# Mutating a minibinder against a midge salivary protein

Our starting design is a helical minibinder of 63 residues, and how it sits on its target is an open question: modelling finds no reliable placement for it. The target is a secreted salivary protein from the biting midge Culicoides nubeculosus, or possibly one domain of it. All structures and binding outcomes here are computed predictions, not measurements.

Target sequence: MMKFSICFILISYFTFATAFKGTCHIYSAGGGRALNPHPTSWRLMASSASVPRVIDEDGKIGWSGGVMCAFGNGEIFVYDRNAQQNKGPNCKWNLKKSGAYYTIENQQYKGSYIGIYGQIVYGRKKTRLDSNPEHFQLKC

Starting binder: SIDINKEFARELTVNLRQEPEDFEEEDLEEFLELVKSKPMDPEVKAEAIAALEAALEQARAAQ

Predicted starting complex, target first:
């Protein structure tokens, strides 16, 4: 029992830890939108301009001075400008390759995937991994 | 401190008025359910619901 638990933890952690790190542009599946902070509310939004994001081995995804975090029940995403502080799992993400694309799931709110709906960035409750709004291209 | 629900609803209202065609009917239905379910300033909530219902009417008529 313990041997399987330890192996499971190590396998999950290894897969998770090697999923991704780097400095990449993150585009919608169609390539026309990128993830950006709203200029006044700091809510995560989609727009045509793209800035490279630093993705680290802990799963933080950021821009100079801040990182993406989930709030509410995982439906609402914010750019938290205190990126230098210790951040909880709501500010960490799992990037997993799915065919030609990546999905971006929150570490605290399991099943909460970043999705783009017009300019709105949101964690859909009813749809998981089966639609283009939750699929991203990484250009590193 | 920023009220995340209120700011989401305000942002949604602006986007629906400016670019309603960026939203599919299914997305609008989910946003409407979400906004209805969240506590926020009643005036902001009502404005967002009205914008969502107008966009839904437009999306359904375009079929």
């Amino acid at each position: 029992m313990m041997k399987f638990s330890i192996c499971f933890i190590l396998i999950s952690y290894f897969t998770f830890a090697t999923a991704f790190k780097g400095t990449c542009h993150i585009y919608s599946a169609g390539g026309g939108r990128a993830l950006n902070p709203h200029p006044t509310s700091w809510r995560l939004m989609a727009s045509s301009a793209s800035v490279p994001r630093v993705i680290d081995e802990d799963g933080k995804i950021g821009w100079s001075g801040g990182v993406m975090c989930a709030f509410g029940n995982g439906e609402i995403f914010v750019y938290d400008r205190n990126a230098q502080q210790n951040k909880g799992p709501n500010c960490k993400w799992n990037l997993k390759k799915s065919g030609a694309y990546y999905t971006i799931e929150n570490q605290q709110y399991k099943g909460s995937y970043i999705g783009i709906y017009g300019q709105i960035v949101y964690g859909r409750k009813k749809t998981r991994l089966d639609s283009n709004p939750e699929h991203f291209q990484l250009k590193c | 401190s920023i009220d995340i629900n209120k700011e989401f609803a305000r942002e949604l209202t602006v986007n629906l008025r400016q670019e309603p065609e960026d939203f599919e009917e299914e997305d609008l239905e989910e946003f409407l359910e979400l906004v209805k379910s969240k506590p926020m300033d009643p005036e902001v909530k009502a404005e967002a619901i009205a914008a969502l219902e107008a966009a839904l009417e437009q999306a359904r008529a375009a079929q």

Each mutant is built from the best binder so far, called the template, and compared with it.

## 1. Phe8→Asn + Leu12→Phe

Will Phe8→Asn + Leu12→Phe let the binder engage the target more strongly?

Prediction: No, less strongly. Helix 1 trades a ring for a small polar amide and gains a ring one turn later. Neither version has a dependable placement, so contacts cannot explain the loss.

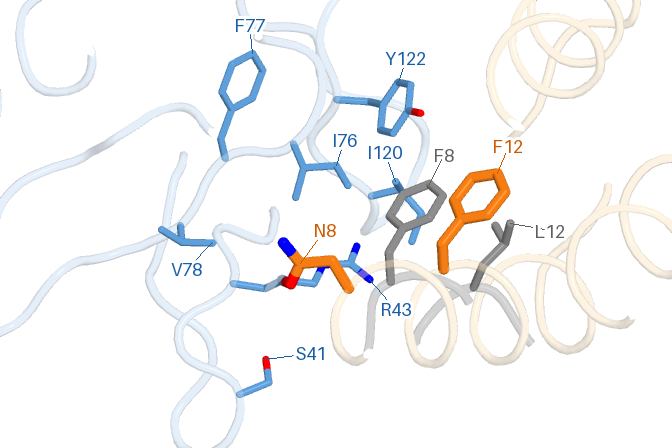
Phe8→Asn + Leu12→Phe, with old side chains in gray, new ones in orange, and target residues including Ile76, Ile120 and Tyr122 in blue. In every panel, a dashed line is a polar contact in that particular model; the discussion ignores those that don't recur across predictions.

## 2. Phe31→Tyr

Would Phe31→Tyr hurt the binder's grip?

Prediction: Yes, it would weaken binding. The mutation adds just a hydroxyl to a ring in helix 2. The site may dislike polarity, though there is no trustworthy complex to confirm that.

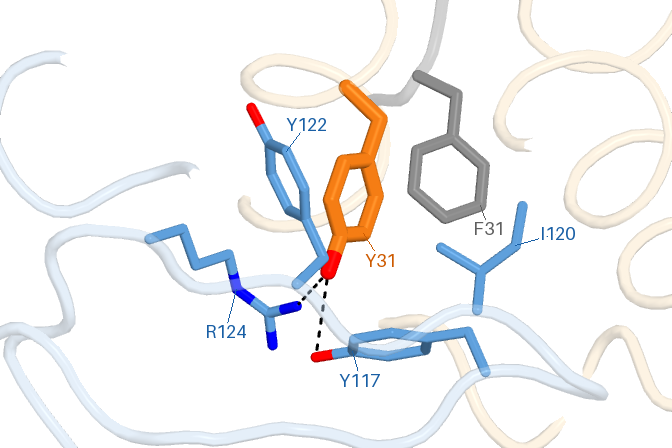
Phe31→Tyr with target residues Tyr117, Ile120, Tyr122 and Arg124.

## 3. Leu12→Asp + Lys38→Arg

Is it true that Leu12→Asp + Lys38→Arg binds more poorly than the template?

Prediction: Yes, more poorly. An acid replaces a hydrophobic side chain in helix 1, while a loop position keeps its positive charge. The first is the harsher change chemically, but their effects cannot be separated.

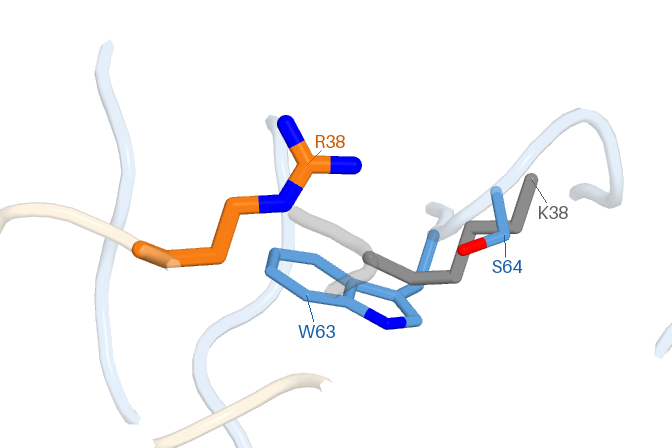
Lys38→Arg with target Trp63 and Ser64, the old binder laid onto the new pose.

## 4. Ile2→Gln + Glu11→Ile

What should we expect from Ile2→Gln + Glu11→Ile?

Prediction: Weaker binding, likely. Helix 1 becomes more polar at its start and loses a negative charge further along. The binder's position remains uncertain, leaving no structural explanation.

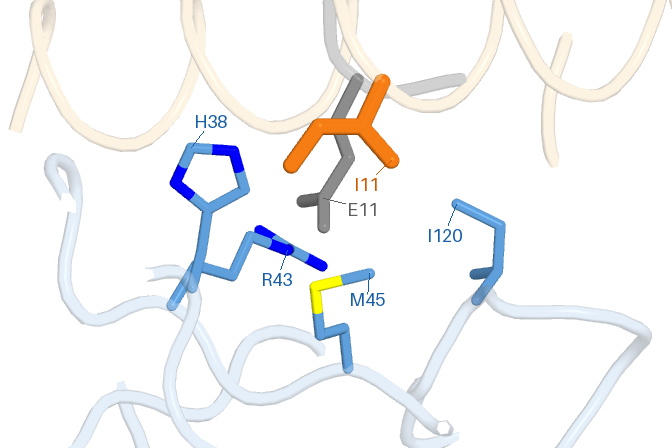
Glu11→Ile with target His38, Arg43, Met45 and Ile120.

## 5. Leu12→Gln + Asp27→Glu

Which direction does binding move with Leu12→Gln + Asp27→Glu?

Prediction: Downward. Position 12 turns polar and an acid in helix 2 grows by one carbon, again without reliable contacts to inspect. Each replacement of Leu12 so far accompanies a loss, but none comes alone.

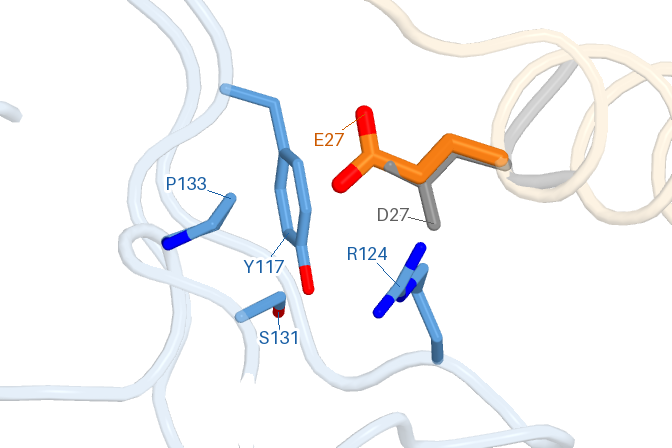
Asp27→Glu with target Tyr117 and Arg124, the old binder laid onto the new pose.

## 6. Glu7→Asn + Glu26→Leu

Does Glu7→Asn + Glu26→Leu make a better or a worse binder?

Prediction: Neither; it stays comparable. Helices 1 and 2 each give up an acid, and the binder still finds no definite seat. The starting design remains the template.

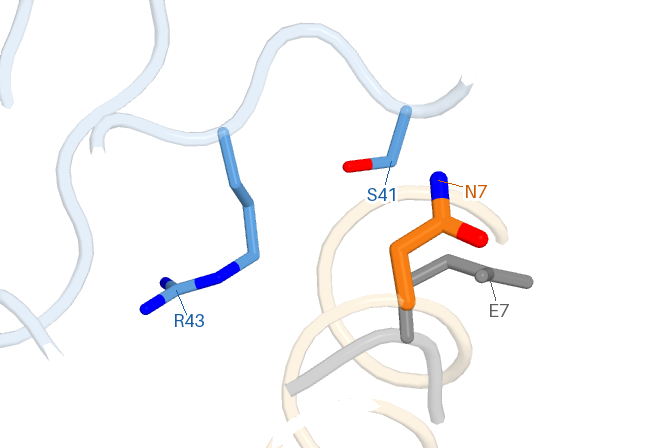
Glu7→Asn with target Ser41 and Arg43.

## 7. Glu30→Phe

Will Glu30→Phe let the binder hold the target more strongly?

Prediction: Yes, more strongly. The binder now has a well-defined position, with the new ring on helix 2 resting against target Tyr122 and Arg124. An aromatic face suits both a tyrosine ring and the long, flat-tipped side chain of arginine, which plausibly gives the helix an anchor. This mutant becomes the template.

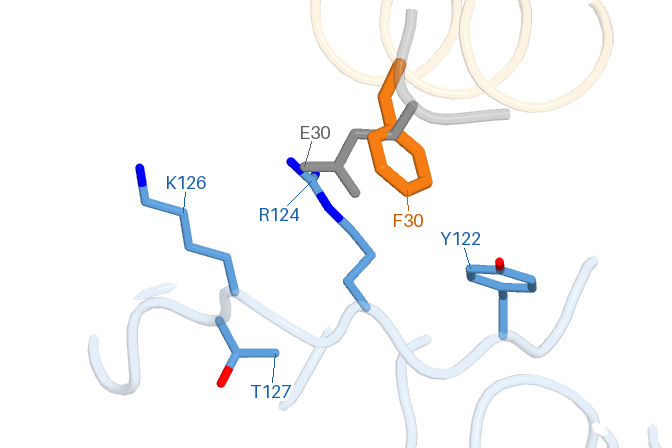
Glu30→Phe with target Tyr122, Arg124, Lys126 and Thr127.

## 8. Ile2→Phe + Phe31→Leu

Would Ile2→Phe + Phe31→Leu loosen the binder's grip?

Prediction: Yes, it would weaken binding greatly. In the template, Ile2 touches target Trp42, and Phe31 lies against target Tyr117 and Tyr122. The mutant loses its defined placement. Leucine may be a poor substitute for a ring beside two tyrosines, although the added bulk at position 2 could contribute.

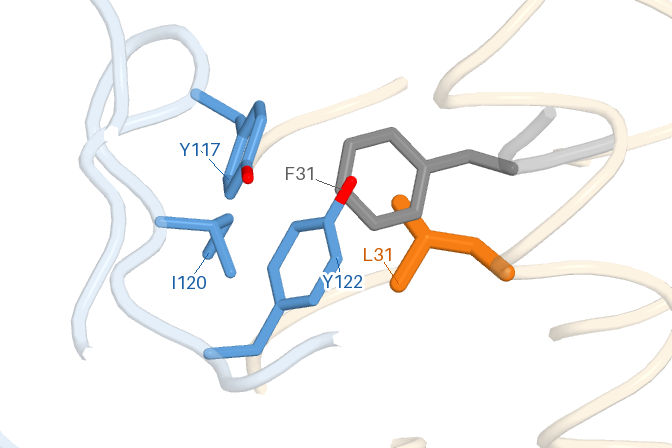
Phe31→Leu with target Tyr117, Ile120 and Tyr122.

## 9. Ile2→Ser + Glu11→Ser

Is Ile2→Ser + Glu11→Ser a poorer binder than the template?

Prediction: Yes, it is poorer. The template's Glu11 forms a salt bridge with target Arg43 and leans on target His38 and Ile120. Serine has neither that charge and reach nor the hydrophobic surface Ile2 offers target Trp42. Either loss might explain why the complex becomes uncertain.

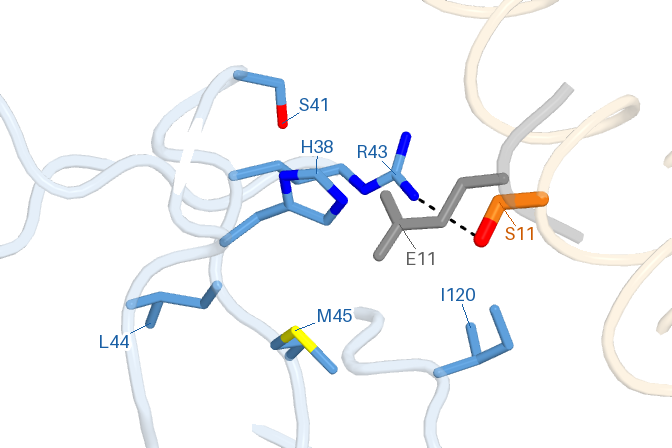
Glu11→Ser with target residues including His38, Arg43 and Ile120.

## 10. Glu26→Asp + Asp27→Ala

What should happen with Glu26→Asp + Asp27→Ala?

Prediction: Stronger binding, probably. Both original acids in helix 2 pair with target Arg124. The shorter Asp26 keeps its salt bridge, while Ala27 gives one up but stays against target Tyr117. One acid may be enough here, and alanine favors a helix more than aspartate does.

Elsewhere, binder Asn15 now touches target Gln119 and hydrogen-bonds to its backbone. Binder Ile2, Phe8 and Lys38 lose their links to target Trp42, Ile76 and Glu75, respectively. Both mutations carry forward.

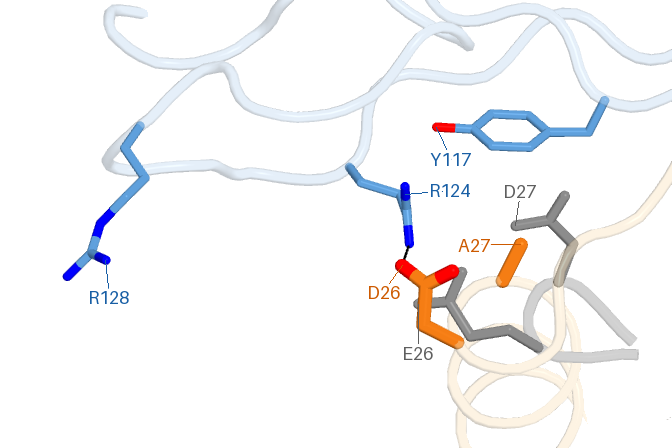
Glu26→Asp + Asp27→Ala with target Tyr117, Arg124 and Arg128.

## 11. Leu34→Phe

Which way does Leu34→Phe move binding?

Prediction: Sharply downward. Leu34, on helix 2, sits against target Tyr122, and with phenylalanine there the binder can no longer be placed reliably. Binder Phe30 and Phe31 already meet that tyrosine, so another rigid ring may overcrowd it.

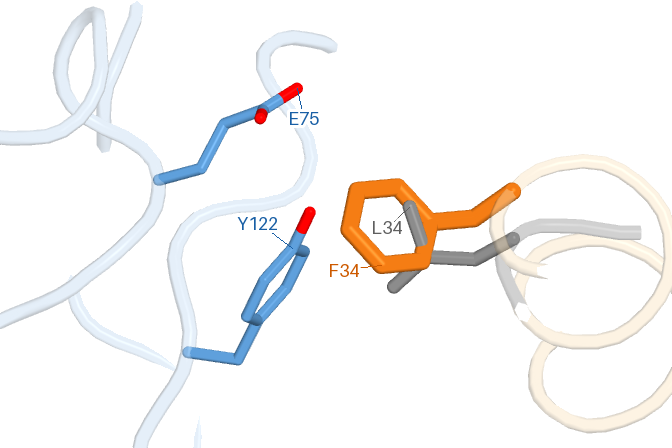
Leu34→Phe with target Glu75 and Tyr122.

## 12. Asp26→Ser + Phe31→Leu

Is the binder better or worse with Asp26→Ser + Phe31→Leu?

Prediction: Much worse. The mutations remove the acid that pairs with target Arg124 and the ring that meets target Tyr117 and Tyr122, and no clear binding mode survives. Phe31→Leu again accompanies a large loss, which casts suspicion on it without isolating it.

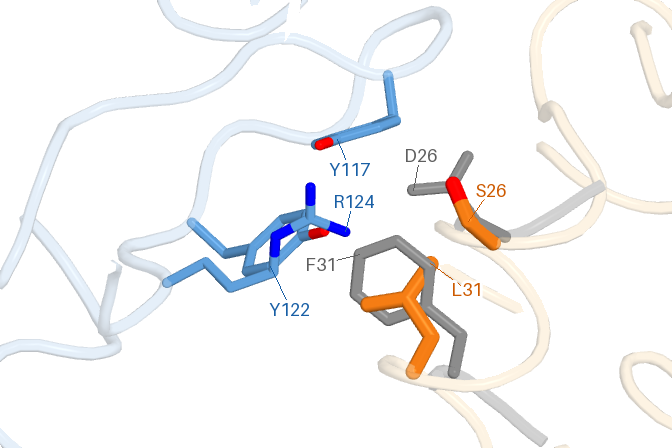
Asp26→Ser + Phe31→Leu with target Tyr117, Tyr122 and Arg124.

## 13. Phe23→His + Phe31→Met

Will Phe23→His + Phe31→Met engage the target more strongly?

Prediction: No, far less strongly. Phe23, in the loop between helices 1 and 2, shares target Tyr117 with Phe31. With a more polar ring at one site and a flexible chain at the other, the placement becomes unreliable. Disruption of an aromatic cluster is a likely reason, with either mutation or both responsible.

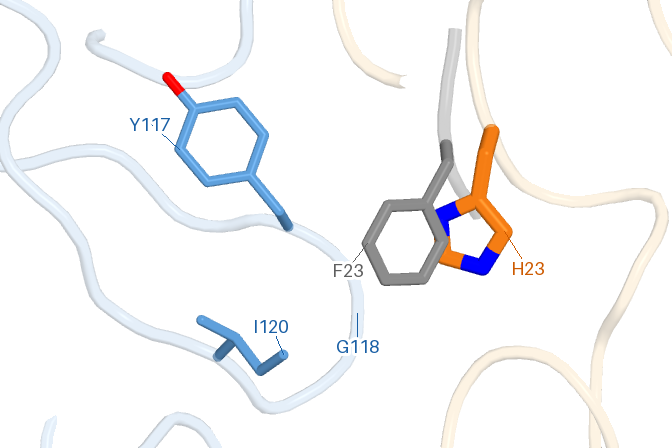
Phe23→His with target Tyr117, Gly118 and Ile120, the mutant laid onto the earlier design's pose.

## 14. Leu12→Met

Would Leu12→Met hurt the binder's hold?

Prediction: No, binding should hold steady. Leucine packs against target Ile120, whereas methionine only grazes it. Close packing here seems dispensable, at least while the side chain stays hydrophobic. The template keeps Leu12.

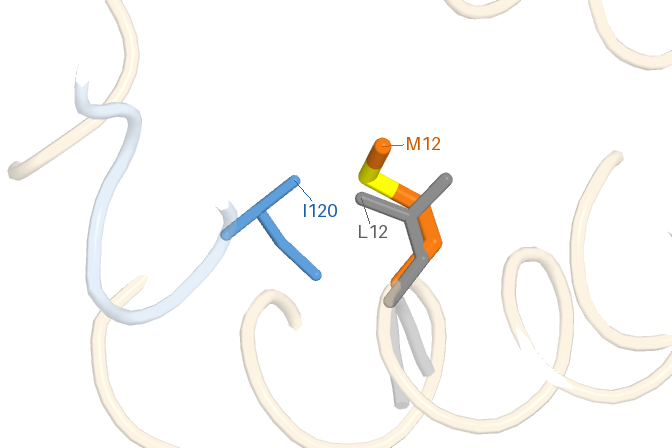
Leu12→Met with target Ile120.

## 15. Phe8→Ile + Asp22→Glu

Is it true that Phe8→Ile + Asp22→Glu binds more poorly than the template?

Prediction: No, it binds far more strongly. Phe8 contacts target Ile120 and Tyr122, while the smaller Ile8 keeps only the tyrosine. In the loop, Glu22 stays against target Gly118 but lacks Asp22's salt bridge to target Arg33. Binder Asn15 also stops packing against target Gln119, though its hydrogen bond remains.

The gains appear elsewhere: binder Glu7 and Lys38 form salt bridges with target Arg43 and Glu75, respectively. Less bulk at position 8 may let the binder settle differently, but neither mutation can take sole credit. Both join the template.

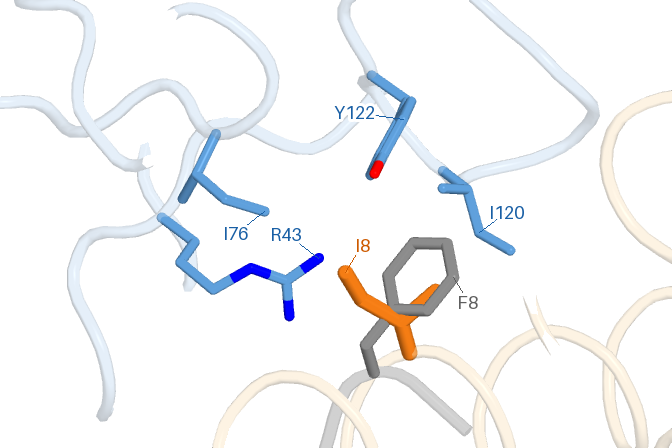
Phe8→Ile with target Arg43, Ile76, Ile120 and Tyr122.

## 16. Asn15→Phe

What should we expect from Asn15→Phe?

Prediction: Weaker binding, likely. The new ring on helix 1 reaches target Arg33 and Gly118 but cannot make asparagine's hydrogen bond to the backbone of target Gln119. Binder Glu22 and Phe23 lose touch with that glycine, and binder Lys38 loses its bridge to target Glu75. The added packing apparently fails to repay these losses.

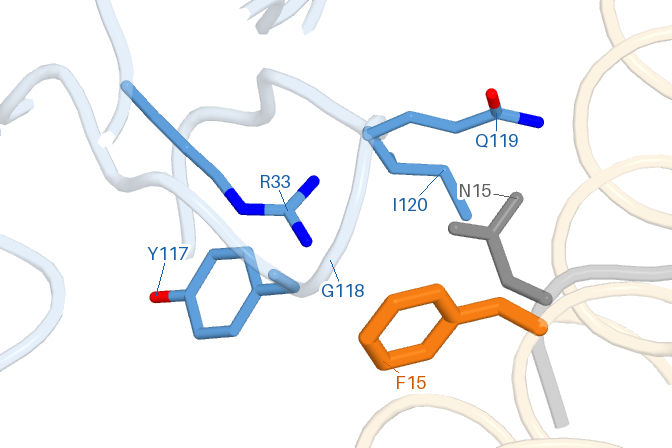
Asn15→Phe with target residues including Arg33, Gly118 and Gln119.

## 17. Glu7→His + Asp26→Thr

Where does binding go with Glu7→His + Asp26→Thr?

Prediction: Steeply downward. Salt bridges to target Arg43 and Arg124 both vanish: His7 finds no stable partner, and Thr26 merely brushes the latter arginine. Removing acids from these positions makes little difference in mutant 6, so the charges may matter only once the binder is well seated.

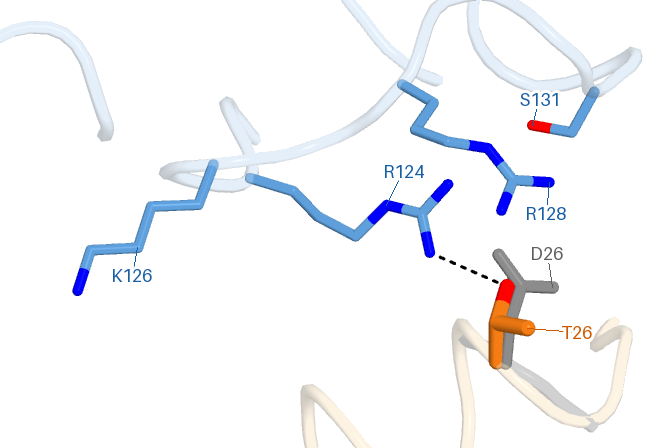
Asp26→Thr with target Arg124, Lys126, Arg128 and Ser131.

## 18. Asn15→His

Does Asn15→His give a better or a worse binder?

Prediction: A worse binder. Histidine rests on target Gly118 and, although polar, does not reproduce the hydrogen bond to target Gln119. Binder Glu7 gains packing against target His38 and Arg43, while binder Glu22 leaves target Gly118 and replaces binder Glu19 as the salt-bridge partner of target Arg33. As with phenylalanine, a ring here seems to cost a hydrogen bond and disturb the loop.

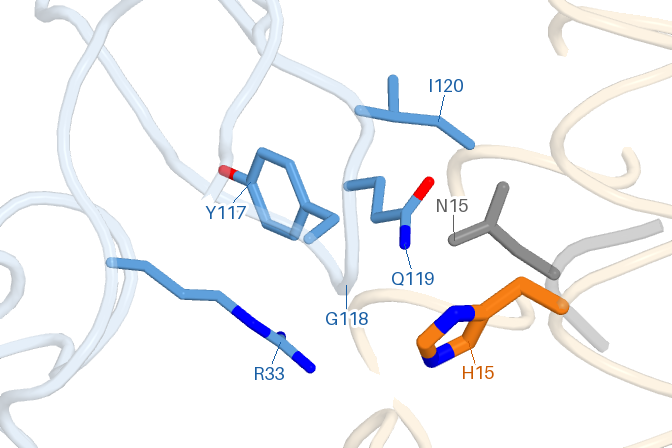
Asn15→His with target residues including Arg33, Gly118 and Gln119.

## What this target wants

The best design is mutant 15, predicted to bind far better than the start and with a confidently modelled interface. It carries Phe8→Ile + Asp22→Glu + Glu26→Asp + Asp27→Ala + Glu30→Phe.

Final binder: SIDINKEIARELTVNLRQEPEEFEEDALEFFLELVKSKPMDPEVKAEAIAALEAALEQARAAQ

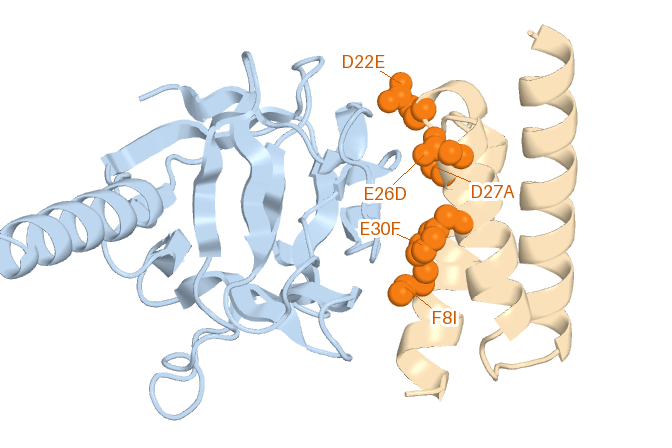
The final complex, with the target in pale blue, the binder in pale orange, and side chains that differ from the start as orange spheres.

The predictions favor a hydrophobic patch fitted around target Tyr117 and Tyr122, built from binder Phe23, Phe30 and Phe31 alongside Ile8, Ala27 and Leu34. Single mutations give the clearest guidance: phenylalanine over glutamate at 30, phenylalanine over tyrosine at 31, and leucine over phenylalanine at 34. Binder Ile4 and Leu12 extend the patch to target Ile76 and Ile120, with methionine tolerated at 12.

Around this patch, the models favor complementary charges. Binder Glu7 and Glu11 pair with target Arg43, Glu19 with target Arg33, Asp26 with target Arg124, and Lys38 with target Glu75. At binder position 15, they prefer asparagine's compact amide, hydrogen-bonded to the target backbone.

The changes to avoid, on these predictions, are rings at 15 or 34 and replacements of Phe31. Paired mutations also caution against losing Phe23, making position 12 polar or aromatic, or stripping the acids from 7, 11 and 26 once the binder is seated.